# Fitting a nanobody to a polar helix on an L7ae-like protein

How does a binder grip a surface made largely of carboxylates and amides, groups that water already satisfies? That was the problem posed by this site on the 50S ribosomal protein L7ae-like protein from Eubacteriaceae, where a helix and a neighbouring strand offered only a few nonpolar side chains among the polar ones.

The target sequence: MLKSFDANTIVVGTRQTVKMIKKDKVSRVYIAKDCDEPIQQRIANLCEEHGIEIEQVDTMEELGEAAGIERKTAAVAKLK

The starting nanobody: QVQLVESGGGSVQAGGSLRLSCAASGNTSILRVMGWFRQGPGKEREGVASILIRLNMTYYTDSVKGRFTISQDNAKNTIYLQMNSLKPEDTAMYFCAGLKKIKQGWYLAENYDYWGRGTQVTVSS

This is the structural model for those sequences.
């Protein structure tokens, strides 16, 4: 079961996650198993390249709820 | 330059469990993805589960979710497939496969670069 994030410690969404990975600001990424496979591939490649730990969650709905937003999301990045 | 050797196949009654192992040898550092495929009688080879070695990120086909678990022991260059709650339809030759690049389509056999010879799993009613 995924615990809720502290909103001040994360960015939400694929675009923001990719942006922060490239800025070397990310300590961990969470990705939904049911998101589009191209999104999963892109995030996985970046995490491998930058040495970032990644954790899979079951659904985009669960991840959105944990991130405290009213919509599903494919990815959340935990900031350094 | 990678060799994959499966073990752990066998016969089991429905509801039983088996654990498959796939030991990789040779230039294993080039592998980014490893996975399990299966081919039943008269059927096409299908993806079962895969794992991104460096990220420990896993994927499963729908028919095995909740029953099968892929895992790895990097010190031994080995992946495992824990198969619980086995059904007769799981009967197949199971193959270990390796892939040098992370790419879309983990379930597509044509994407994989290296293959083991397979191990037979037979599940009886």
């Amino acid at each position: 079961m995924l615990k809720s994030f502290d909103a001040n410690t994360i960015v939400v969404g694929t675009r923001q996650t990719v942006k922060m990975i490239k800025k070397d600001k990310v300590s961990r990424v969470y990705i939904a198993k049911d998101c589009d496979e191209p999104i999963q591939q892109r995030i996985a490649n970046l995490c491998e390249e930058h040495g970032i730990e990644i954790e899979q969650v079951d659904t985009m709905e669960e991840l959105g709820e944990a991130a405290g937003i009213e919509r599903k999301t494919a990815a959340v990045a935990k900031l350094k | 330059q990678v060799q994959l050797v499966e073990s752990g196949g066998g016969s089991v009654q429905a509801g039983g469990s088996l654990r498959l192992s796939c030991a990789a040898s040779g230039n294993t550092s080039i592998l980014r993805v490893m996975g399990w495929f299966r081919q039943g009688p008269g059927k096409e080879r299908e993806g079962v589960a895969s794992i991104l070695i460096r990220l420990n990120m896993t994927y499963y086909t729908d028919s095995v979710k909740g029953r099968f678990t892929i895992s790895q022991d990097n010190a031994k260059n080995t992946i495992y497939l824990q198969m619980n709650s086995l059904k007769p339809e799981d009967t197949a030759m199971y193959f270990c496969a390796g892939l040098k690049k992370i790419k879309q389509g983990w379930y597509l056999a044509e994407n994989y670069d290296y293959w083991g010879r397979g191990t037979q799993v037979t599940v009886s009613s």

All structures and binding effects here were computed, and only experiments could confirm them. Residues are numbered sequentially along each chain, without an antibody scheme.

At the outset, the binder's CDR3 loop met the target helix around Glu37 and Gln41, while CDR2 reached from target Ala44 and Glu48 across to Ile54 and Gln56 on the strand. Each mutant was built from, and compared with, the best design so far, which we will call the template.

## 1. Met57→Asn

The Met57→Asn mutant showed poorer predicted binding and was set aside. In CDR2, the methionine had rested against target Gln40 and Gln56, whereas the mutant could not be placed reliably. A short, polar amide probably could not replace that long, greasy side chain.

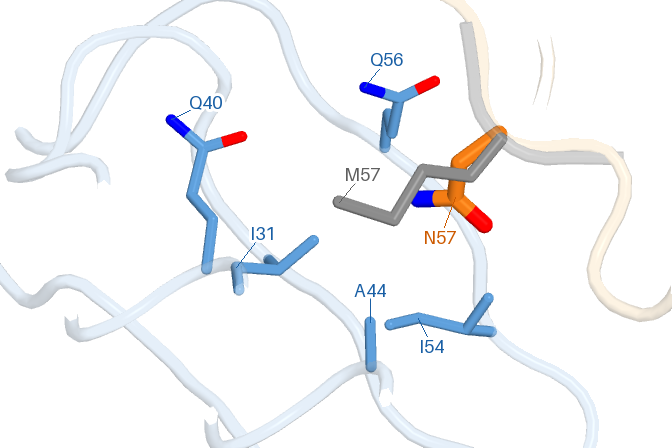
Met57→Asn overlaid on the template's pose, with the old side chain gray, the new one orange, and target residues, including Gln40 and Gln56, blue. These views use one predicted model apiece and draw its polar contacts as dashes; a bond that most other predictions lack is treated as absent in the text.

## 2. Leu52→Arg

With Leu52→Arg, predicted binding rose sharply. This CDR2 leucine had only grazed target Ala44. Arginine lay against Ala44, hydrogen-bonded to target Gln41 and Asn45, and formed a salt bridge with target Glu48.

Consider how the parts matched: a hydrocarbon stem suited the alanine, while a positive tip rich in hydrogen-bond donors suited the amides and the acid. That apparently outweighed the loss of a backbone hydrogen bond between binder Gln104 and target Gln41. This mutant became the template.

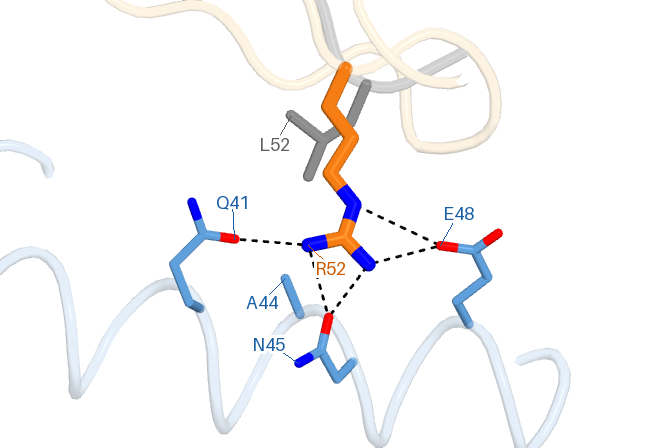
Leu52→Arg beside target Gln41, Ala44, Asn45 and Glu48.

## 3. Arg52→Asn

Introducing Arg52→Asn was predicted to make binding much weaker. No dependable bound structure emerged. Asparagine can form hydrogen bonds, but it lacks the charge, and presumably the reach, that let arginine link target Gln41, Asn45 and Glu48. Arginine stayed.

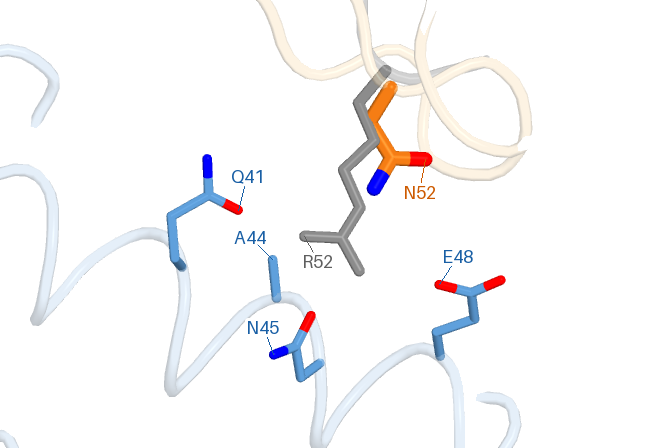
Arg52→Asn with target Gln41, Ala44, Asn45 and Glu48.

## 4. Ile102→Glu and Gln104→Glu

The mutant carrying Ile102→Glu and Gln104→Glu showed essentially unchanged computed binding. In CDR3, Ile102 had only brushed target Gln41 and Asn45. Its replacement put a negative charge near target Glu48, which lost its salt bridge to binder Arg32, while binder position 104 kept its contact with target Pro38. The contacts did not explain why this unfavorable pairing cost so little. Neither mutation was kept.

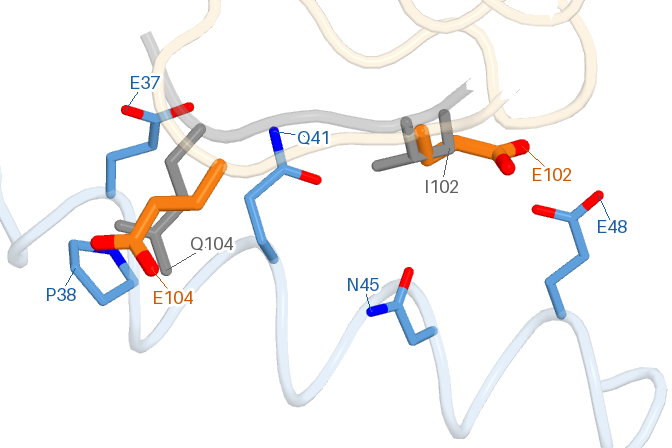
Ile102→Glu and Gln104→Glu near target Pro38, Gln41, Asn45 and Glu48.

## 5. Arg52→Ile

Given Arg52→Ile, modelled binding dropped, and the template stood. Isoleucine scarcely reached target Ala44 and could make none of arginine's polar bonds. Binder Arg54 also lost its salt bridge to target Glu48. New packing by binder Leu55 against target Cys47, and by binder Ile102 against target Asn45 and Glu48, evidently did not compensate.

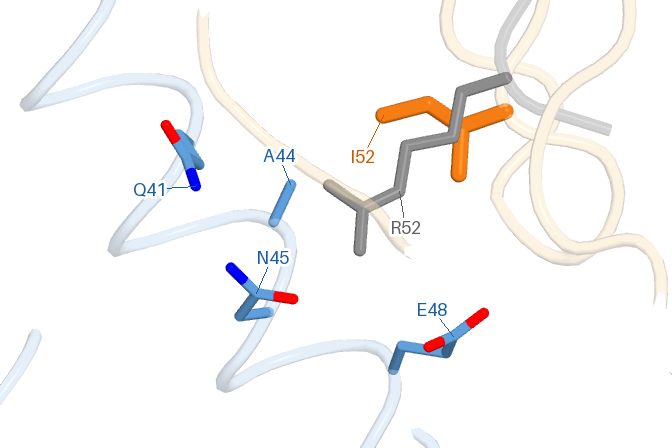
Arg52→Ile beside target Gln41, Ala44, Asn45 and Glu48.

## 6. Met57→Glu

Adding Met57→Glu was expected to weaken binding greatly, and it was discarded. In this template, methionine lay against target Ala44, Ile54 and Gln56; with glutamate, the binder's position became uncertain. Stripping water from a carboxylate to set it on a partly hydrophobic patch would be costly. Both polar replacements thus suggested a need for nonpolar contact here.

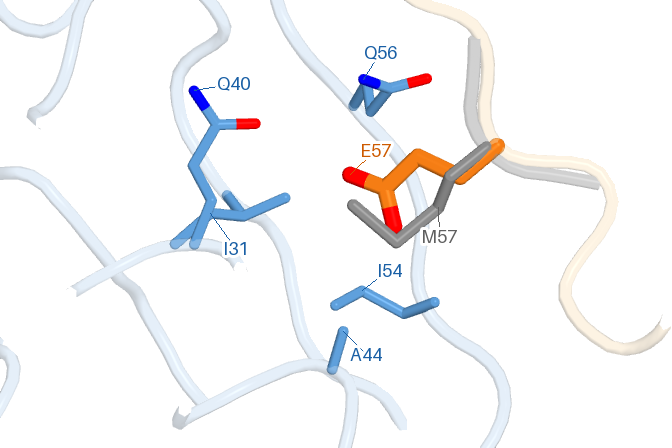
Met57→Glu overlaid on the template's pose, near target Ala44, Ile54 and Gln56.

## 7. Gln104→Ile and Leu108→Arg

The mutant combining Gln104→Ile and Leu108→Arg showed better predicted binding, and both CDR3 mutations entered the template. Glutamine had leaned on target Pro38, whereas isoleucine covered both Pro38 and Gln41. Binder Tyr59 also gained a hydrogen bond to that Gln41. Neither leucine nor arginine at binder position 108 made lasting contact with the target. It is tempting to credit the isoleucine, but the two mutations arrived together.

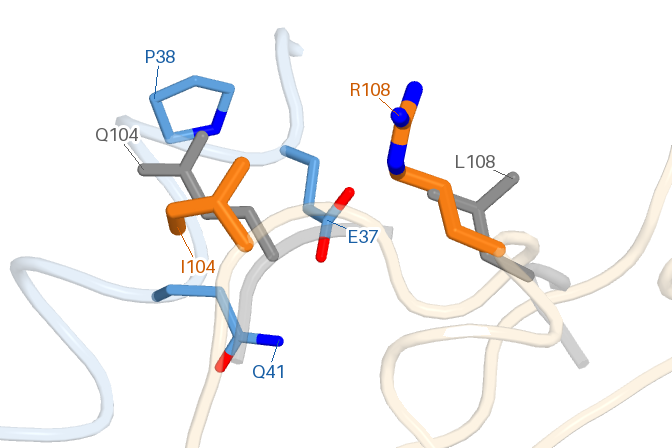
Gln104→Ile and Leu108→Arg with target Glu37, Pro38 and Gln41.

## 8. Arg52→Leu

With the reversion Arg52→Leu, computed binding fell steeply. Leucine again merely skimmed target Ala44, giving up the bonds to target Gln41, Asn45 and Glu48. Despite some new contacts, losses spread along CDR2: Arg54 lost its salt bridge to target Glu48, Met57 its contact with target Ala44, and Thr58 a hydrogen bond to target Gln56. Arginine, which was retained, may therefore have helped seat the whole loop.

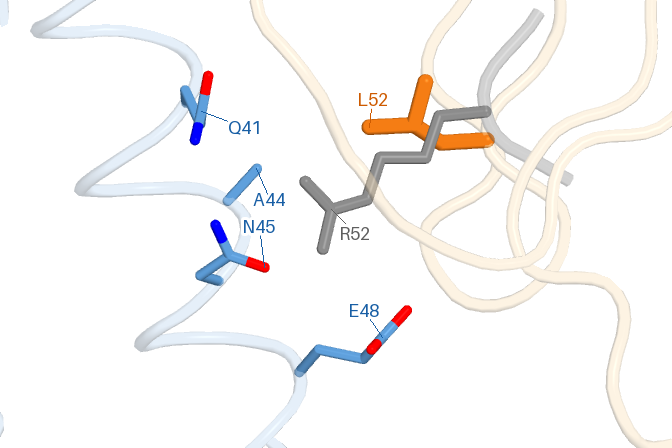
Arg52→Leu facing target Gln41, Ala44, Asn45 and Glu48.

## 9. Leu55→Phe

Putting Leu55→Phe into this template was predicted to make binding far weaker. The CDR2 leucine had nestled against target Ala44, Glu48 and Ile54, between helix and strand. The mutant gave no trustworthy complex, so there were no new contacts to explain the drop. Leucine stayed in place.

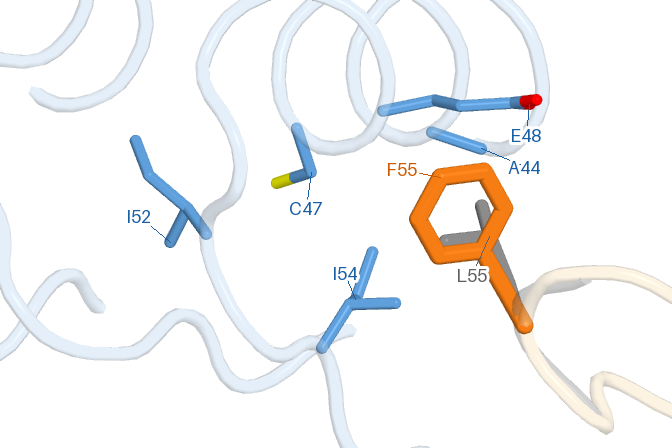
Leu55→Phe overlaid on the template's pose, near target Ala44, Cys47, Glu48 and Ile54.

## 10. Ile102→Val

The Ile102→Val mutant showed about the same modelled binding and was not adopted. Both side chains made only glancing contact with target Gln41 and Asn45, so trimming one carbon probably removed little that mattered.

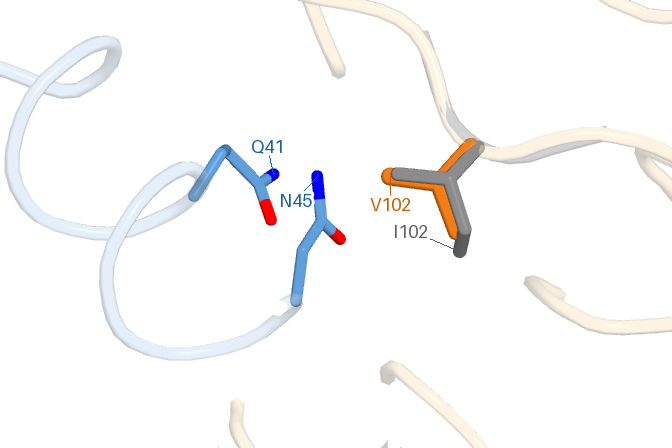
Ile102→Val beside target Gln41 and Asn45.

## 11. Leu55→Phe and Ile104→Leu

Given Leu55→Phe together with Ile104→Leu, predicted binding dropped sharply, and neither was kept. Phenylalanine touched target Cys47, Glu48 and Ile54 but gave up Ala44, while binder Leu104 held target Gln41 and lost Pro38. Binder Arg54 also let go of target Glu48, and binder Thr58 lost a hydrogen bond to target Gln56. The ring may have seated poorly in this template, where it had already scored badly alone.

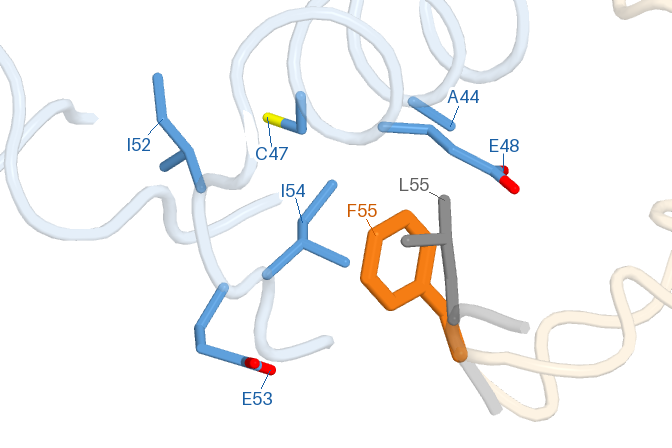
Leu55→Phe in the double mutant, with target Ala44, Cys47, Glu48 and Ile54.

## 12. Tyr59→Phe

Adding Tyr59→Phe was expected to tighten binding, and the mutant became the template. Removing the hydroxyl from this CDR2 ring cost a hydrogen bond to target Gln41 but preserved packing against target Gln40. How could losing a bond help? Perhaps it had never repaid the cost of taking the hydroxyl out of water, or perhaps the ring settled more freely without it. The contacts alone could not say.

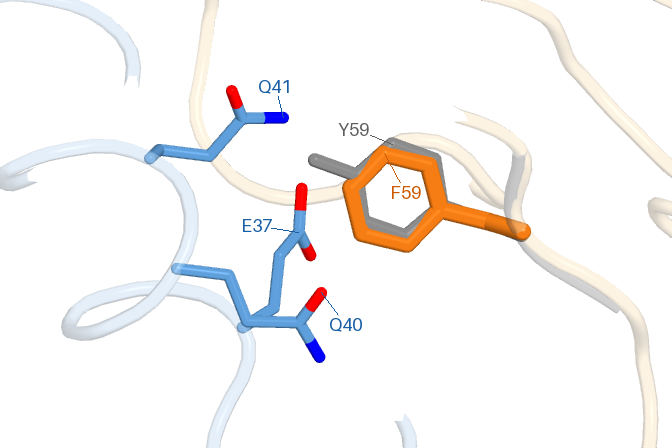
Tyr59→Phe near target Glu37, Gln40 and Gln41.

## 13. Leu55→Phe

On the new template, the Leu55→Phe mutant showed better predicted binding and was carried forward. The ring kept leucine's contacts with target Ala44, Glu48 and Ile54 and added Cys47 and Glu53. Binder Arg54 moved its salt bridge from target Glu48 to Glu53, and binder Arg52 lost some packing against target Asn45.

Notice that this design differed from mutant 9 only by the hydroxyl at binder position 59. Removing it plausibly let CDR2 sit in a way that accommodated the larger residue at 55.

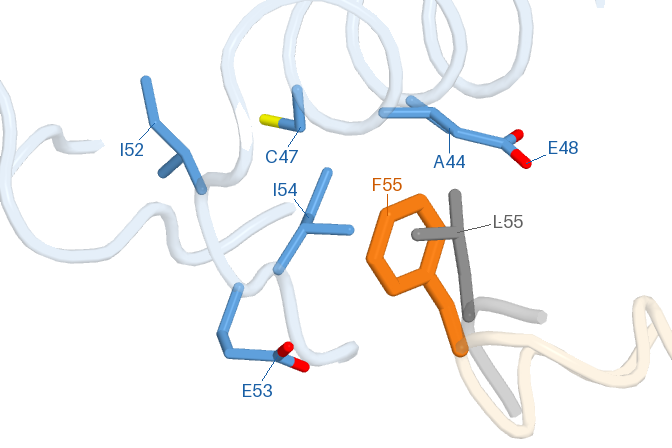
Leu55→Phe among target Ala44, Cys47, Glu48, Glu53 and Ile54.

## 14. Ile104→Gln

With Ile104→Gln, computed binding stayed roughly level, and the template kept isoleucine. Glutamine still touched target Pro38 but no longer packed against Gln41, and binder Phe55 lost contact with target Glu53. Isoleucine therefore seemed dispensable here, another reason for caution in crediting it for mutant 7.

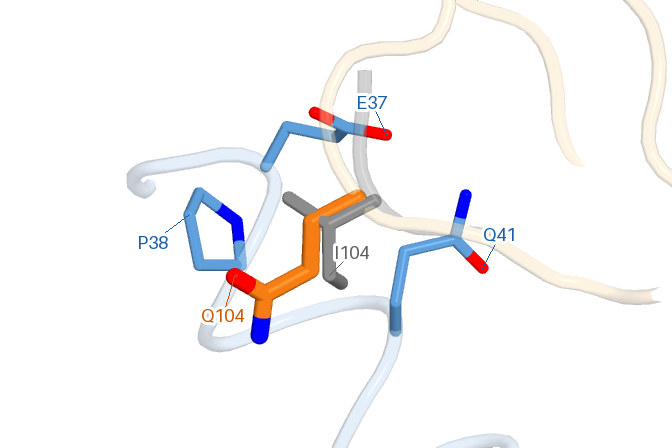
Ile104→Gln beside target Glu37, Pro38 and Gln41.

## 15. Phe55→Pro and Phe59→Gln

Introducing Phe55→Pro and Phe59→Gln was predicted to weaken binding, so both rings stayed. Proline reached target Ala44, Glu48 and Ile54 but not Cys47 or Glu53. Glutamine traded packing across target Glu37, Gln40 and Gln41 for a hydrogen bond to Gln40, and binder Arg54 lost its salt bridge to target Glu53. Reduced nonpolar coverage was a likely cause, though the blame could not be divided between the mutations.

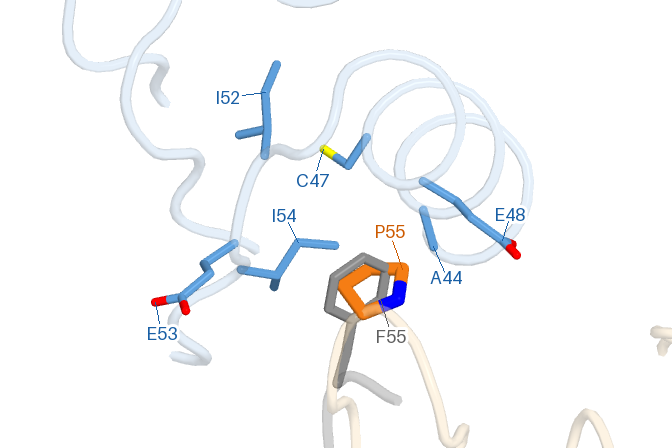
Phe55→Pro with target Ala44, Cys47, Glu48, Glu53 and Ile54.

## 16. Thr58→Trp

The Thr58→Trp mutant showed far poorer modelled binding and was dropped. This CDR2 threonine had held target Gln56 through a backbone hydrogen bond. With tryptophan, no convincing binding arrangement appeared, possibly because the bulky indole disturbed the loop's approach to the strand.

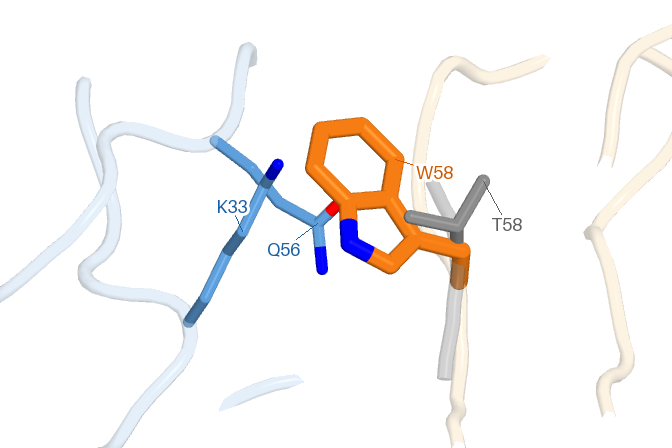
Thr58→Trp overlaid on the template's pose, near target Lys33 and Gln56.

## 17. Arg52→Tyr and Tyr107→His

Given Arg52→Tyr and Tyr107→His, predicted binding fell heavily, and the template stood. The new tyrosine covered target Ala44 but made none of arginine's bonds to target Gln41, Asn45 and Glu48. In CDR3, position 107 lost its faint contact with target Glu37, and Gly105 switched its backbone hydrogen bond from target Glu37 to Gln41. Earlier single mutants made the missing arginine the main suspect, although histidine may have contributed.

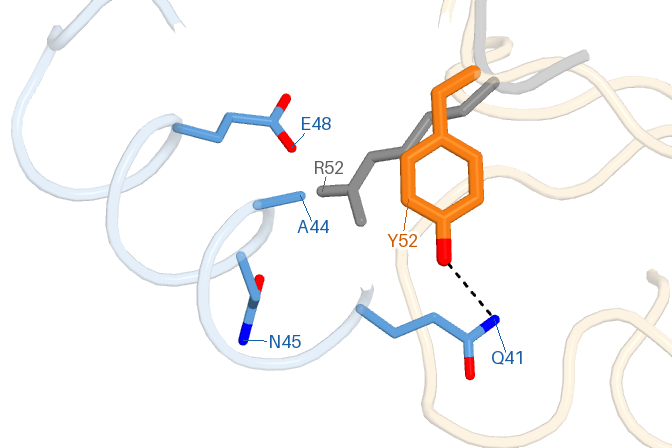
Arg52→Tyr beside target Gln41, Ala44, Asn45 and Glu48.

## 18. Thr58→Asn

Adding Thr58→Asn was expected to make binding much weaker, so threonine remained. The backbone hydrogen bond to target Gln56 survived, yet binder Arg54 and Phe55 both lost hold of target Glu53. Bulk alone could hardly explain both this result and the tryptophan's. Threonine's branched side chain may instead have supported the shape of CDR2.

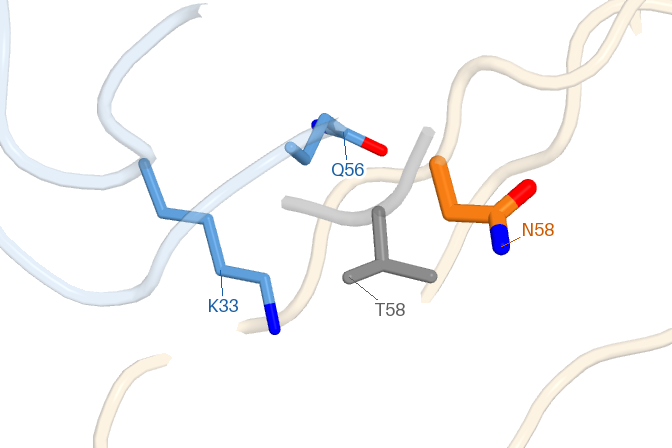
Thr58→Asn near target Lys33 and Gln56.

## 19. Arg52→Ser

The Arg52→Ser mutant showed much poorer computed binding and was rejected. Serine, presumably too short to bridge the gap, made no persistent contact where arginine had spanned target Gln41 to Glu48. Binder Ile102 gained packing against target Ala44 and Asn45, but binder Phe55, Thr58 and Ile104 lost contacts with target Glu53, Gln56 and Gln41, respectively.

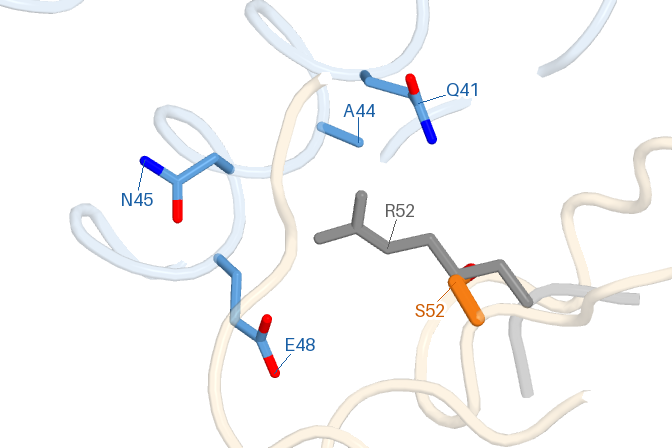
Arg52→Ser facing target Gln41, Ala44, Asn45 and Glu48.

## What the predictions favored

The best design overall was mutant 13, predicted to bind far better than the starting nanobody. It carried Leu52→Arg, Leu55→Phe, Tyr59→Phe, Gln104→Ile and Leu108→Arg.

Its sequence: QVQLVESGGGSVQAGGSLRLSCAASGNTSILRVMGWFRQGPGKEREGVASIRIRFNMTFYTDSVKGRFTISQDNAKNTIYLQMNSLKPEDTAMYFCAGLKKIKIGWYRAENYDYWGRGTQVTVSS

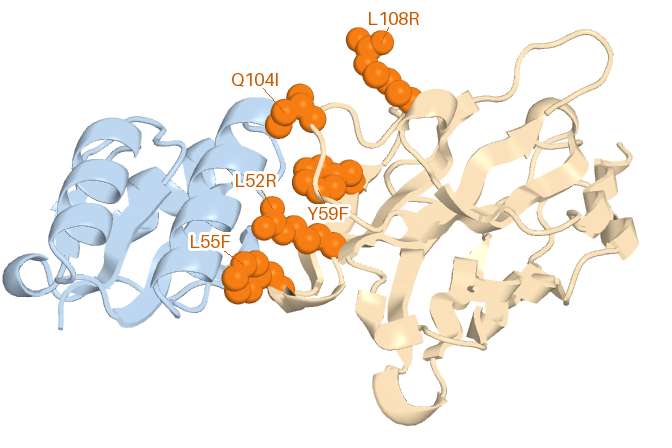
The final complex, with the target pale blue, the binder pale orange, and side chains that differ from the start as orange spheres.

So what did this target want? Above all, the predictions favored arginine at binder position 52, long enough to cross target Ala44 and bond with Gln41, Asn45 and Glu48. Around it in CDR2, they favored nonpolar packing from Met57, Phe59 and Phe55, the last only once Phe59 was present. They also preferred threonine at binder position 58, even though its contact ran through the backbone.

CDR3 held target Glu37 through backbone hydrogen bonds from Gly105 and Trp106, neither of which was varied, and tolerated several changes at 102 and 104. The changes to avoid, by these predictions, lay in the binder's CDR2: uncharged replacements at 52, polar or acidic ones at 57, tryptophan or asparagine at 58, and phenylalanine at 55 while tyrosine remained at 59.